# Mutations in a minibinder for dUTP diphosphatase

The target is dUTP diphosphatase from Mycoplasmatota.

Target sequence: MNFTDIFNKQLELDKELTQKALDLNPNFTKNDLEKRKLIALMVELGEFANEIETFKYWKKTRNLNRDFICEEFADLIHFLVSFGNDYNLPTTINSKIISNDINEQLIETFSAISQANNKINEEKLLNIFELVLGLAELYGLEENEIAKWYEIKNKKNHERIKTNY

Starting binder sequence: SDEIDALDDDGIIAYFNERAEAKYREMKASGKEDLFIFYATLFNALMGPTDDPERAARKAERRARGEADEDAKMFMKDMLAQ

Predicted starting complex, target first:
């Protein structure tokens, strides 16, 4: 998928978010912000997994909402593209599917984020991004849905900064 | 497990928090660190706070229907059985 426009929009949002973080905590280092972003990425993967409910073997019926699923996926893209700008990742990124079982794909994605905690680099971030796009493909999220919901969340994030949340 | 089934929302969170560090160390020592991170992340997604008001409203609605509590109890049982 071509993320060029999304990378550019995220760069503008991140200028505002970084400035606000430094205004609140003048002593924040790049490493402090990066650790928080990696934790946030893990949290958003959990929110996405919780919305698709594929791992919830105890449920006979599922109450799925595609808009909520797409919204949580857009939060994943937010942090991945933020890292992508920080590490100069390529802006055209393809899915990587390690299993046709989305639950195995989920476990691998959690593992990849966990392993990045000690040493973040371009290779690890690209692998995580590709695995997350693999989740979208396995679930059946389309490129236009990903782009649409990124735009919705980007607008909300800009408004939250302005309203002093 | 009967103890877990009887917990309310605050009891579920307290029960997890009291045991999480010890279980993390146990699972890490047995090569299951990534599996613990999976359980802890999903528990936080179900029961944890969020600064997104729309997400908070969705979680509150699911808790009112009992779906989140049942999911959280199942996660704790599976994690503690590791």
């Amino acid at each position: 998928m071509n993320f060029t426009d999304i990378f550019n929009k995220q760069l503008e949002l991140d200028k505002e978010l970084t400035q606000k973080a430094l205004d609140l905590n003048p002593n924040f280092t790049k490493n402090d912000l990066e650790k928080r972003k990696l934790i946030a990425l893990m949290v958003e993967l959990g929110e996405f997994a919780n919305e698709i409910e594929t791992f919830k073997y105890w449920k006979k019926t599922r109450n799925l909402n595609r808009d909520f699923i797409c919204e949580e996926f857009a939060d994943l893209i937010h942090f991945l593209v933020s890292f992508g700008n920080d590490y100069n990742l390529p802006t055209t990124i393809n899915s990587k599917i390690i299993s046709n079982d989305i639950n195995e794909q989920l476990i691998e994605t959690f593992s990849a984020i966990s392993q990045a905690n000690n040493k973040i680099n371009e290779e690890k971030l690209l692998n995580i991004f590709e695995l997350v796009l693999g989740l979208a493909e396995l679930y059946g999220l389309e490129e236009n849905e990903i782009a649409k919901w990124y735009e919705i969340k980007n607008k909300k994030n800009h408004e939250r900064i302005k309203t002093n949340y | 497990s009967d103890e877990i089934d009887a917990l309310d929302d605050d009891g579920i969170i307290a029960y997890f928090n009291e045991r999480a560090e010890a279980k993390y160390r146990e699972m890490k020592a047995s090569g299951k660190e990534d599996l613990f991170i999976f359980y802890a992340t999903l528990f936080n997604a179900l029961m944890g706070p969020t600064d997104d008001p729309e997400r908070a409203a969705r979680k509150a609605e699911r808790r009112a229907r009992g779906e989140a509590d049942e999911d959280a109890k199942m996660f704790m049982k599976d994690m503690l059985a590791q």

All structures here are predicted, and every binding outcome is computed from them rather than measured.

## Mutant 1

Problem: Binder E67 forms a salt bridge with target K59 and lies near target E53. Does E to K at position 67 enhance binding?

Solution: No, predicted binding is diminished. No reliable bound arrangement emerges, but lysine plausibly turns attraction to target K59 into repulsion.

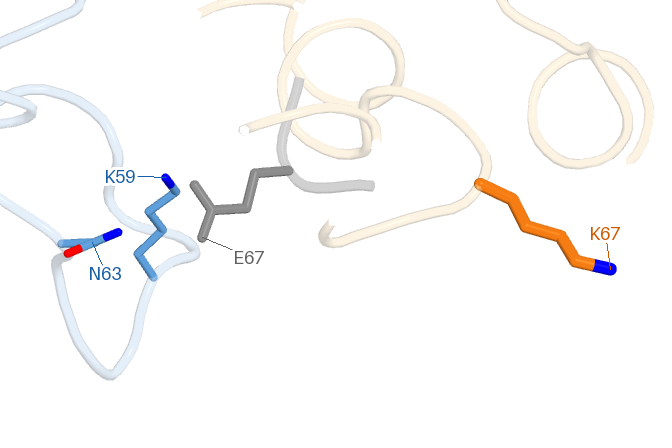
E to K at position 67, overlaid on the earlier pose, with the old side chain gray, the new one orange and target K59 and N63 blue. These views use one predicted model apiece and draw its polar contacts as dashes; the text counts only contacts that most of the models share.

## Mutant 2

Problem: Binder R55, in helix 4, forms salt bridges with target E44, E47, E72 and D75. Suppose R to Y at position 55 is introduced. What happens to binding?

Solution: It is predicted to weaken. The modelled complex is uncertain, though neutral tyrosine presumably cannot balance this acidic cluster.

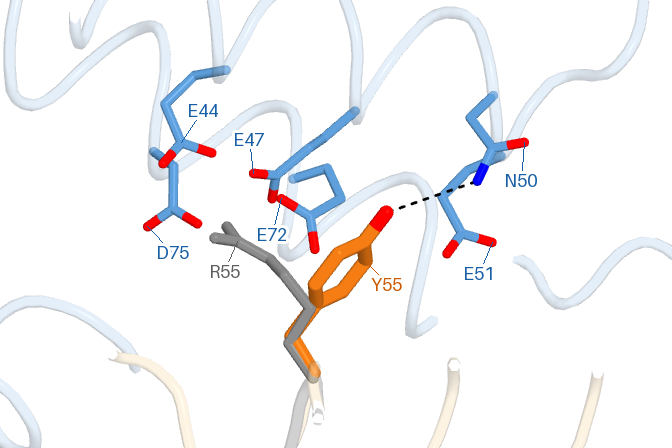
R to Y at position 55, among target E44, E47, E72 and D75.

## Mutant 3

Problem: Binder F38, in helix 3, rests against target F110. Does F to M at position 38 gain or lose affinity?

Solution: It gains predicted affinity and becomes the current lead. Methionine touches both I107 and F110 on the target, and binder L42 now reaches F110 too. A flexible chain may fit this hydrophobic patch better than a rigid ring.

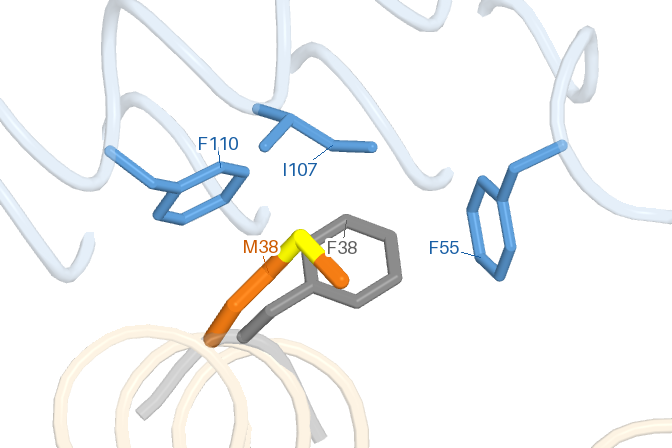
F to M at position 38, with target F55, I107 and F110.

## Mutant 4

Problem: In the current lead, R55 still pairs with target E44, E47, E72 and D75. Is binding enhanced by R to M at position 55?

Solution: No, modelled binding is greatly diminished. Methionine lies against target E47 and E72 without forming salt bridges. Together with the tyrosine result, this suggests that the site needs positive charge.

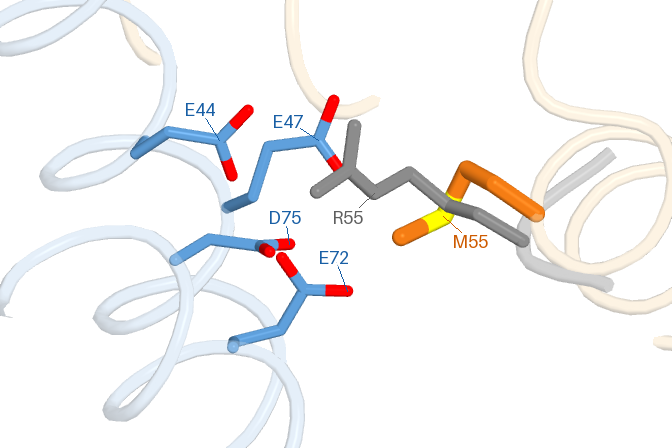
R to M at position 55, with target E44, E47, E72 and D75.

## Mutant 5

Problem: Binder R62, in helix 4, forms a salt bridge with target E51. What would R to L at position 62 do to binding?

Solution: Binding is expected to weaken. Leucine only grazes target N63, and binder R58 loses its bridge to target E72. New hydrogen bonds from binder R58 and R65 to target N63 apparently cannot replace the lost charge pairs.

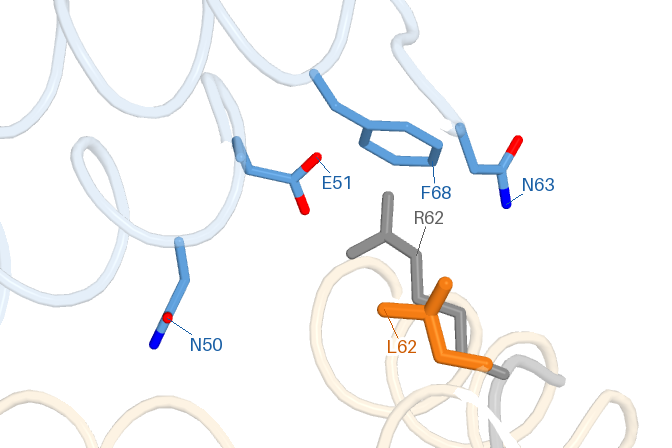
R to L at position 62, near target N50, E51, N63 and F68.

## Mutant 6

Problem: Binder R58, also in helix 4, leans on target F68 and pairs with target E72. Is affinity gained or lost with R to E at position 58?

Solution: Much predicted affinity is lost. Glutamate keeps the F68 contact but not the salt bridge, while binder R55 trades target E44 for E51. The acidic surface probably repels the added negative charge.

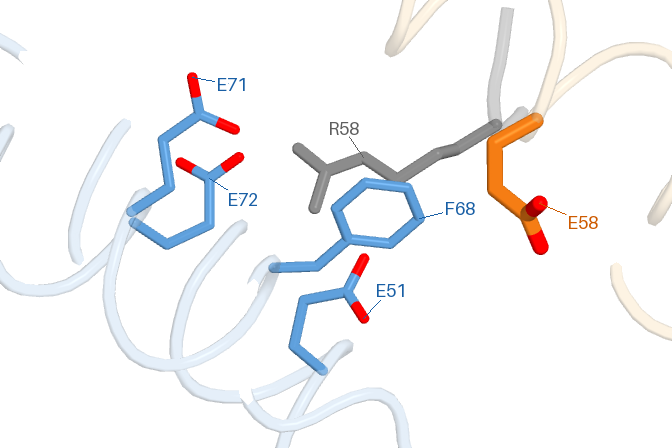
R to E at position 58, with target E51, F68, E71 and E72.

## Mutant 7

Problem: Binder D78, in helix 5, touches target Y57 and hydrogen-bonds to it. Does D to A at position 78 enhance binding?

Solution: No, predicted binding is sharply diminished. The mutant cannot be placed on the target with confidence, but loss of the hydrogen bond is a plausible cause.

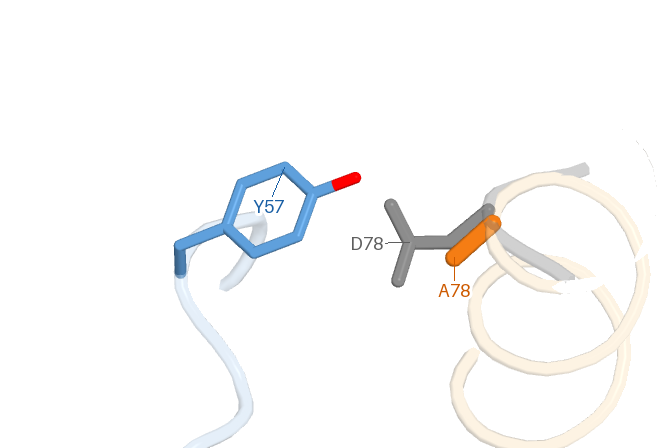
D to A at position 78, overlaid on the earlier pose beside target Y57.

## Mutant 8

Problem: Binder L46, in helix 3, sits against target N50. Suppose L to I at position 46 is introduced. How does binding respond?

Solution: It is predicted to improve greatly, and this mutant becomes the current lead. Isoleucine only brushes target N50 and F55, but binder A45 now contacts N50 and hydrogen-bonds to it through its own backbone. The altered branching may let the helix settle closer.

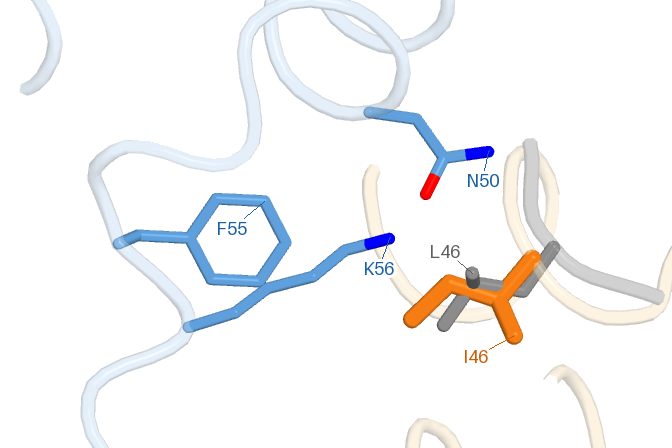
L to I at position 46, with target N50, F55 and K56.

## Mutant 9

Problem: Binder D71, in helix 5, forms salt bridges with target K56 and K59 and a hydrogen bond with target W58. Does D to A at position 71 gain or lose affinity?

Solution: Computed affinity drops steeply. Alanine merely touches W58, which suggests that the carboxylate anchors this target loop despite lying near target E53.

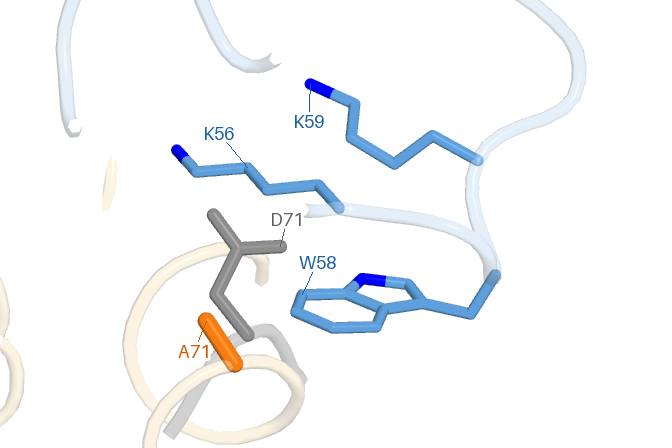
D to A at position 71, beside target K56, W58 and K59.

## Mutant 10

Problem: Binder L42, in helix 3, nestles against target G46, F55 and F110. Is binding enhanced by L to H at position 42?

Solution: No, it is greatly diminished in the prediction. The new contacts are uncertain, but a polar ring probably suits this hydrophobic site poorly.

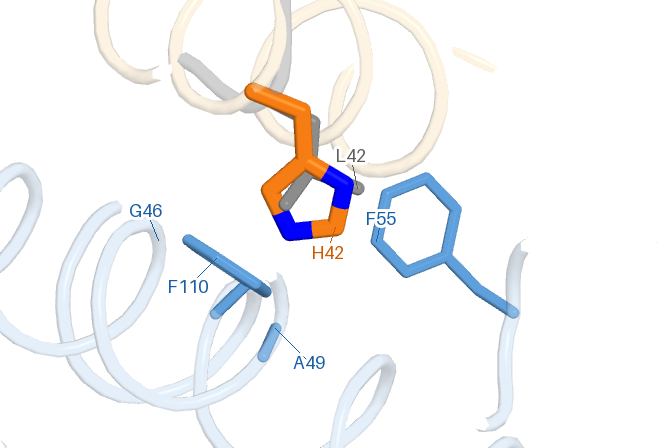
L to H at position 42, with target G46, A49, F55 and F110.

## Mutant 11

Problem: Binder E54, in helix 4, pairs with target K156 and lies near target E71. What happens to binding with E to D at position 54?

Solution: Little change is predicted, and the current lead stays. Aspartate keeps both the salt bridge and the acidic neighbour, so the shorter reach seems to matter little.

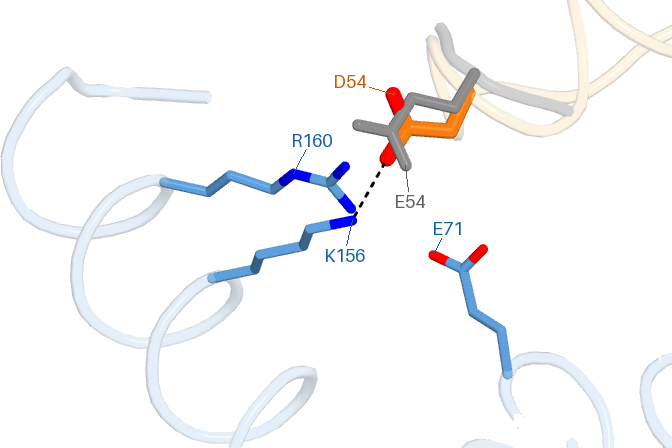
E to D at position 54, near target E71, K156 and R160.

## Mutant 12

Problem: Binder L42 contacts target G46, F55 and F110. Does L to Y at position 42 gain or lose affinity against the current lead?

Solution: It loses a great deal of predicted affinity. Tyrosine keeps those partners and adds target A49, so the contacts do not explain the loss. Like histidine, it may be too polar or rigid here.

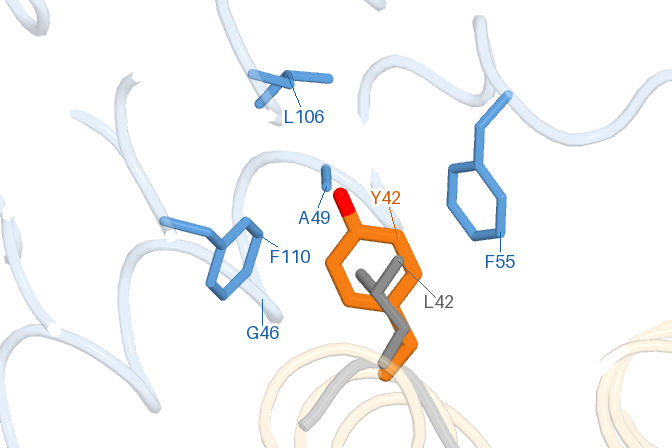
L to Y at position 42, with target G46, A49, F55, L106 and F110.

## Mutant 13

Problem: Binder M74, in helix 5, lies against target W58. Does M to K at position 74 enhance binding?

Solution: No, modelled binding is essentially unaltered, and the mutation is not kept. Lysine also touches W58, its long carbon chain probably standing in for methionine.

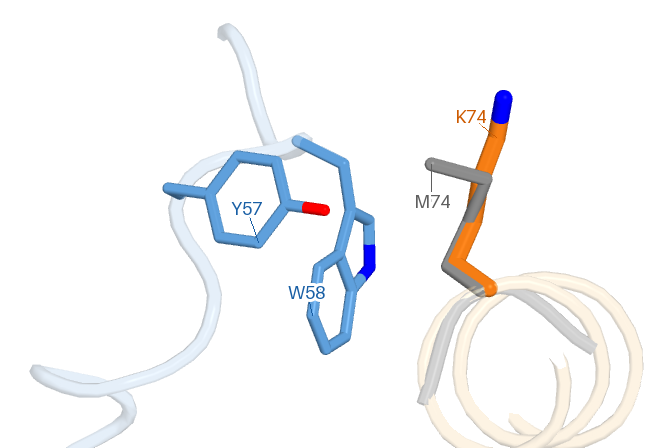
M to K at position 74, beside target Y57 and W58.

## Mutant 14

Problem: Binder M38 touches target I107 and F110. Suppose M to L at position 38 is introduced. What happens to binding?

Solution: It is expected to weaken. Leucine keeps F110 but misses I107, although binder D34 and I37 gain contacts. Phenylalanine also misses I107, so methionine's flexible reach may be its advantage.

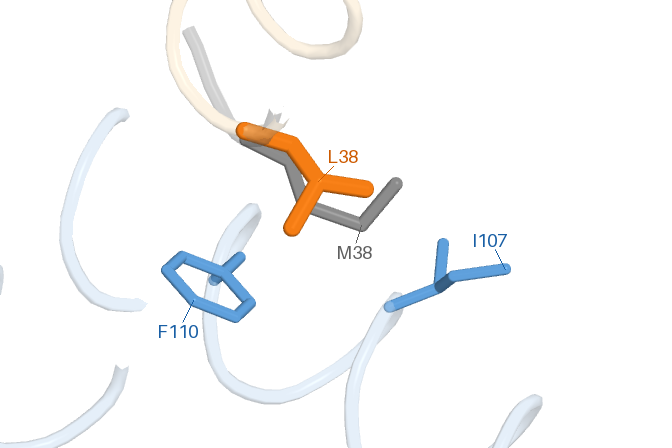
M to L at position 38, with target I107 and F110.

## Mutant 15

Problem: Binder F75, in helix 5, presses against target F55 and W58. Is affinity gained or lost with F to L at position 75?

Solution: Predicted affinity is gained, making this the current lead. Leucine only skims those rings. Binder M74 gains contact with target Y57 and binder D34 with target S114, while binder L42 leaves target G46. The smaller side chain may let the binder seat better.

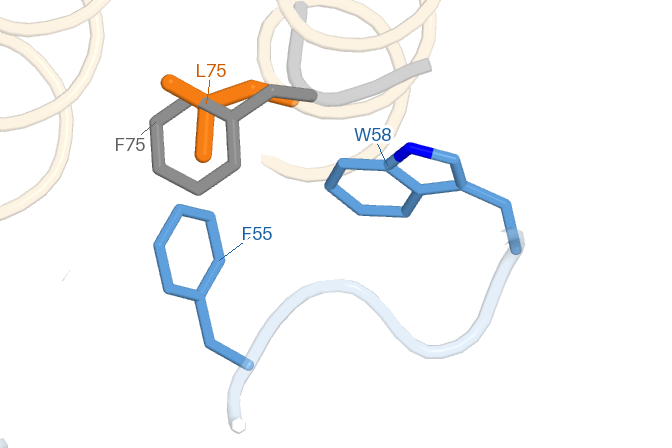
F to L at position 75, beside target F55 and W58.

## What the target wants

The best design combines F to M at position 38, L to I at position 46 and F to L at position 75. Its interface is confidently modelled, and its predicted binding is far better than the starting binder's.

Final sequence: SDEIDALDDDGIIAYFNERAEAKYREMKASGKEDLFIMYATLFNAIMGPTDDPERAARKAERRARGEADEDAKMLMKDMLAQ

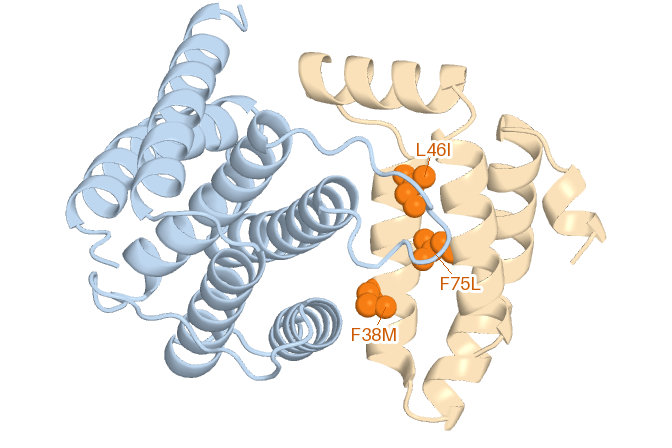
The whole final complex, with the target pale blue, the binder pale orange and the mutated side chains as orange spheres.

On binder helix 3, the predictions favor nonpolar side chains without rings: methionine at 38 for target I107 and F110, leucine at 42 for target F55 and F110, and isoleucine at 46 beside target N50. On helix 4, they favor arginines at 55, 58 and 62, facing the target's acidic surface. On helix 5, they favor acidic residues at 67, 71 and 78 for the target's K56 to K59 loop, and leucine over phenylalanine at 75.

Binder position 54 tolerates aspartate, and 74 tolerates lysine. The predictions argue against polar rings at 42, and against removing or reversing the charges at 55, 58, 62, 67, 71 and 78.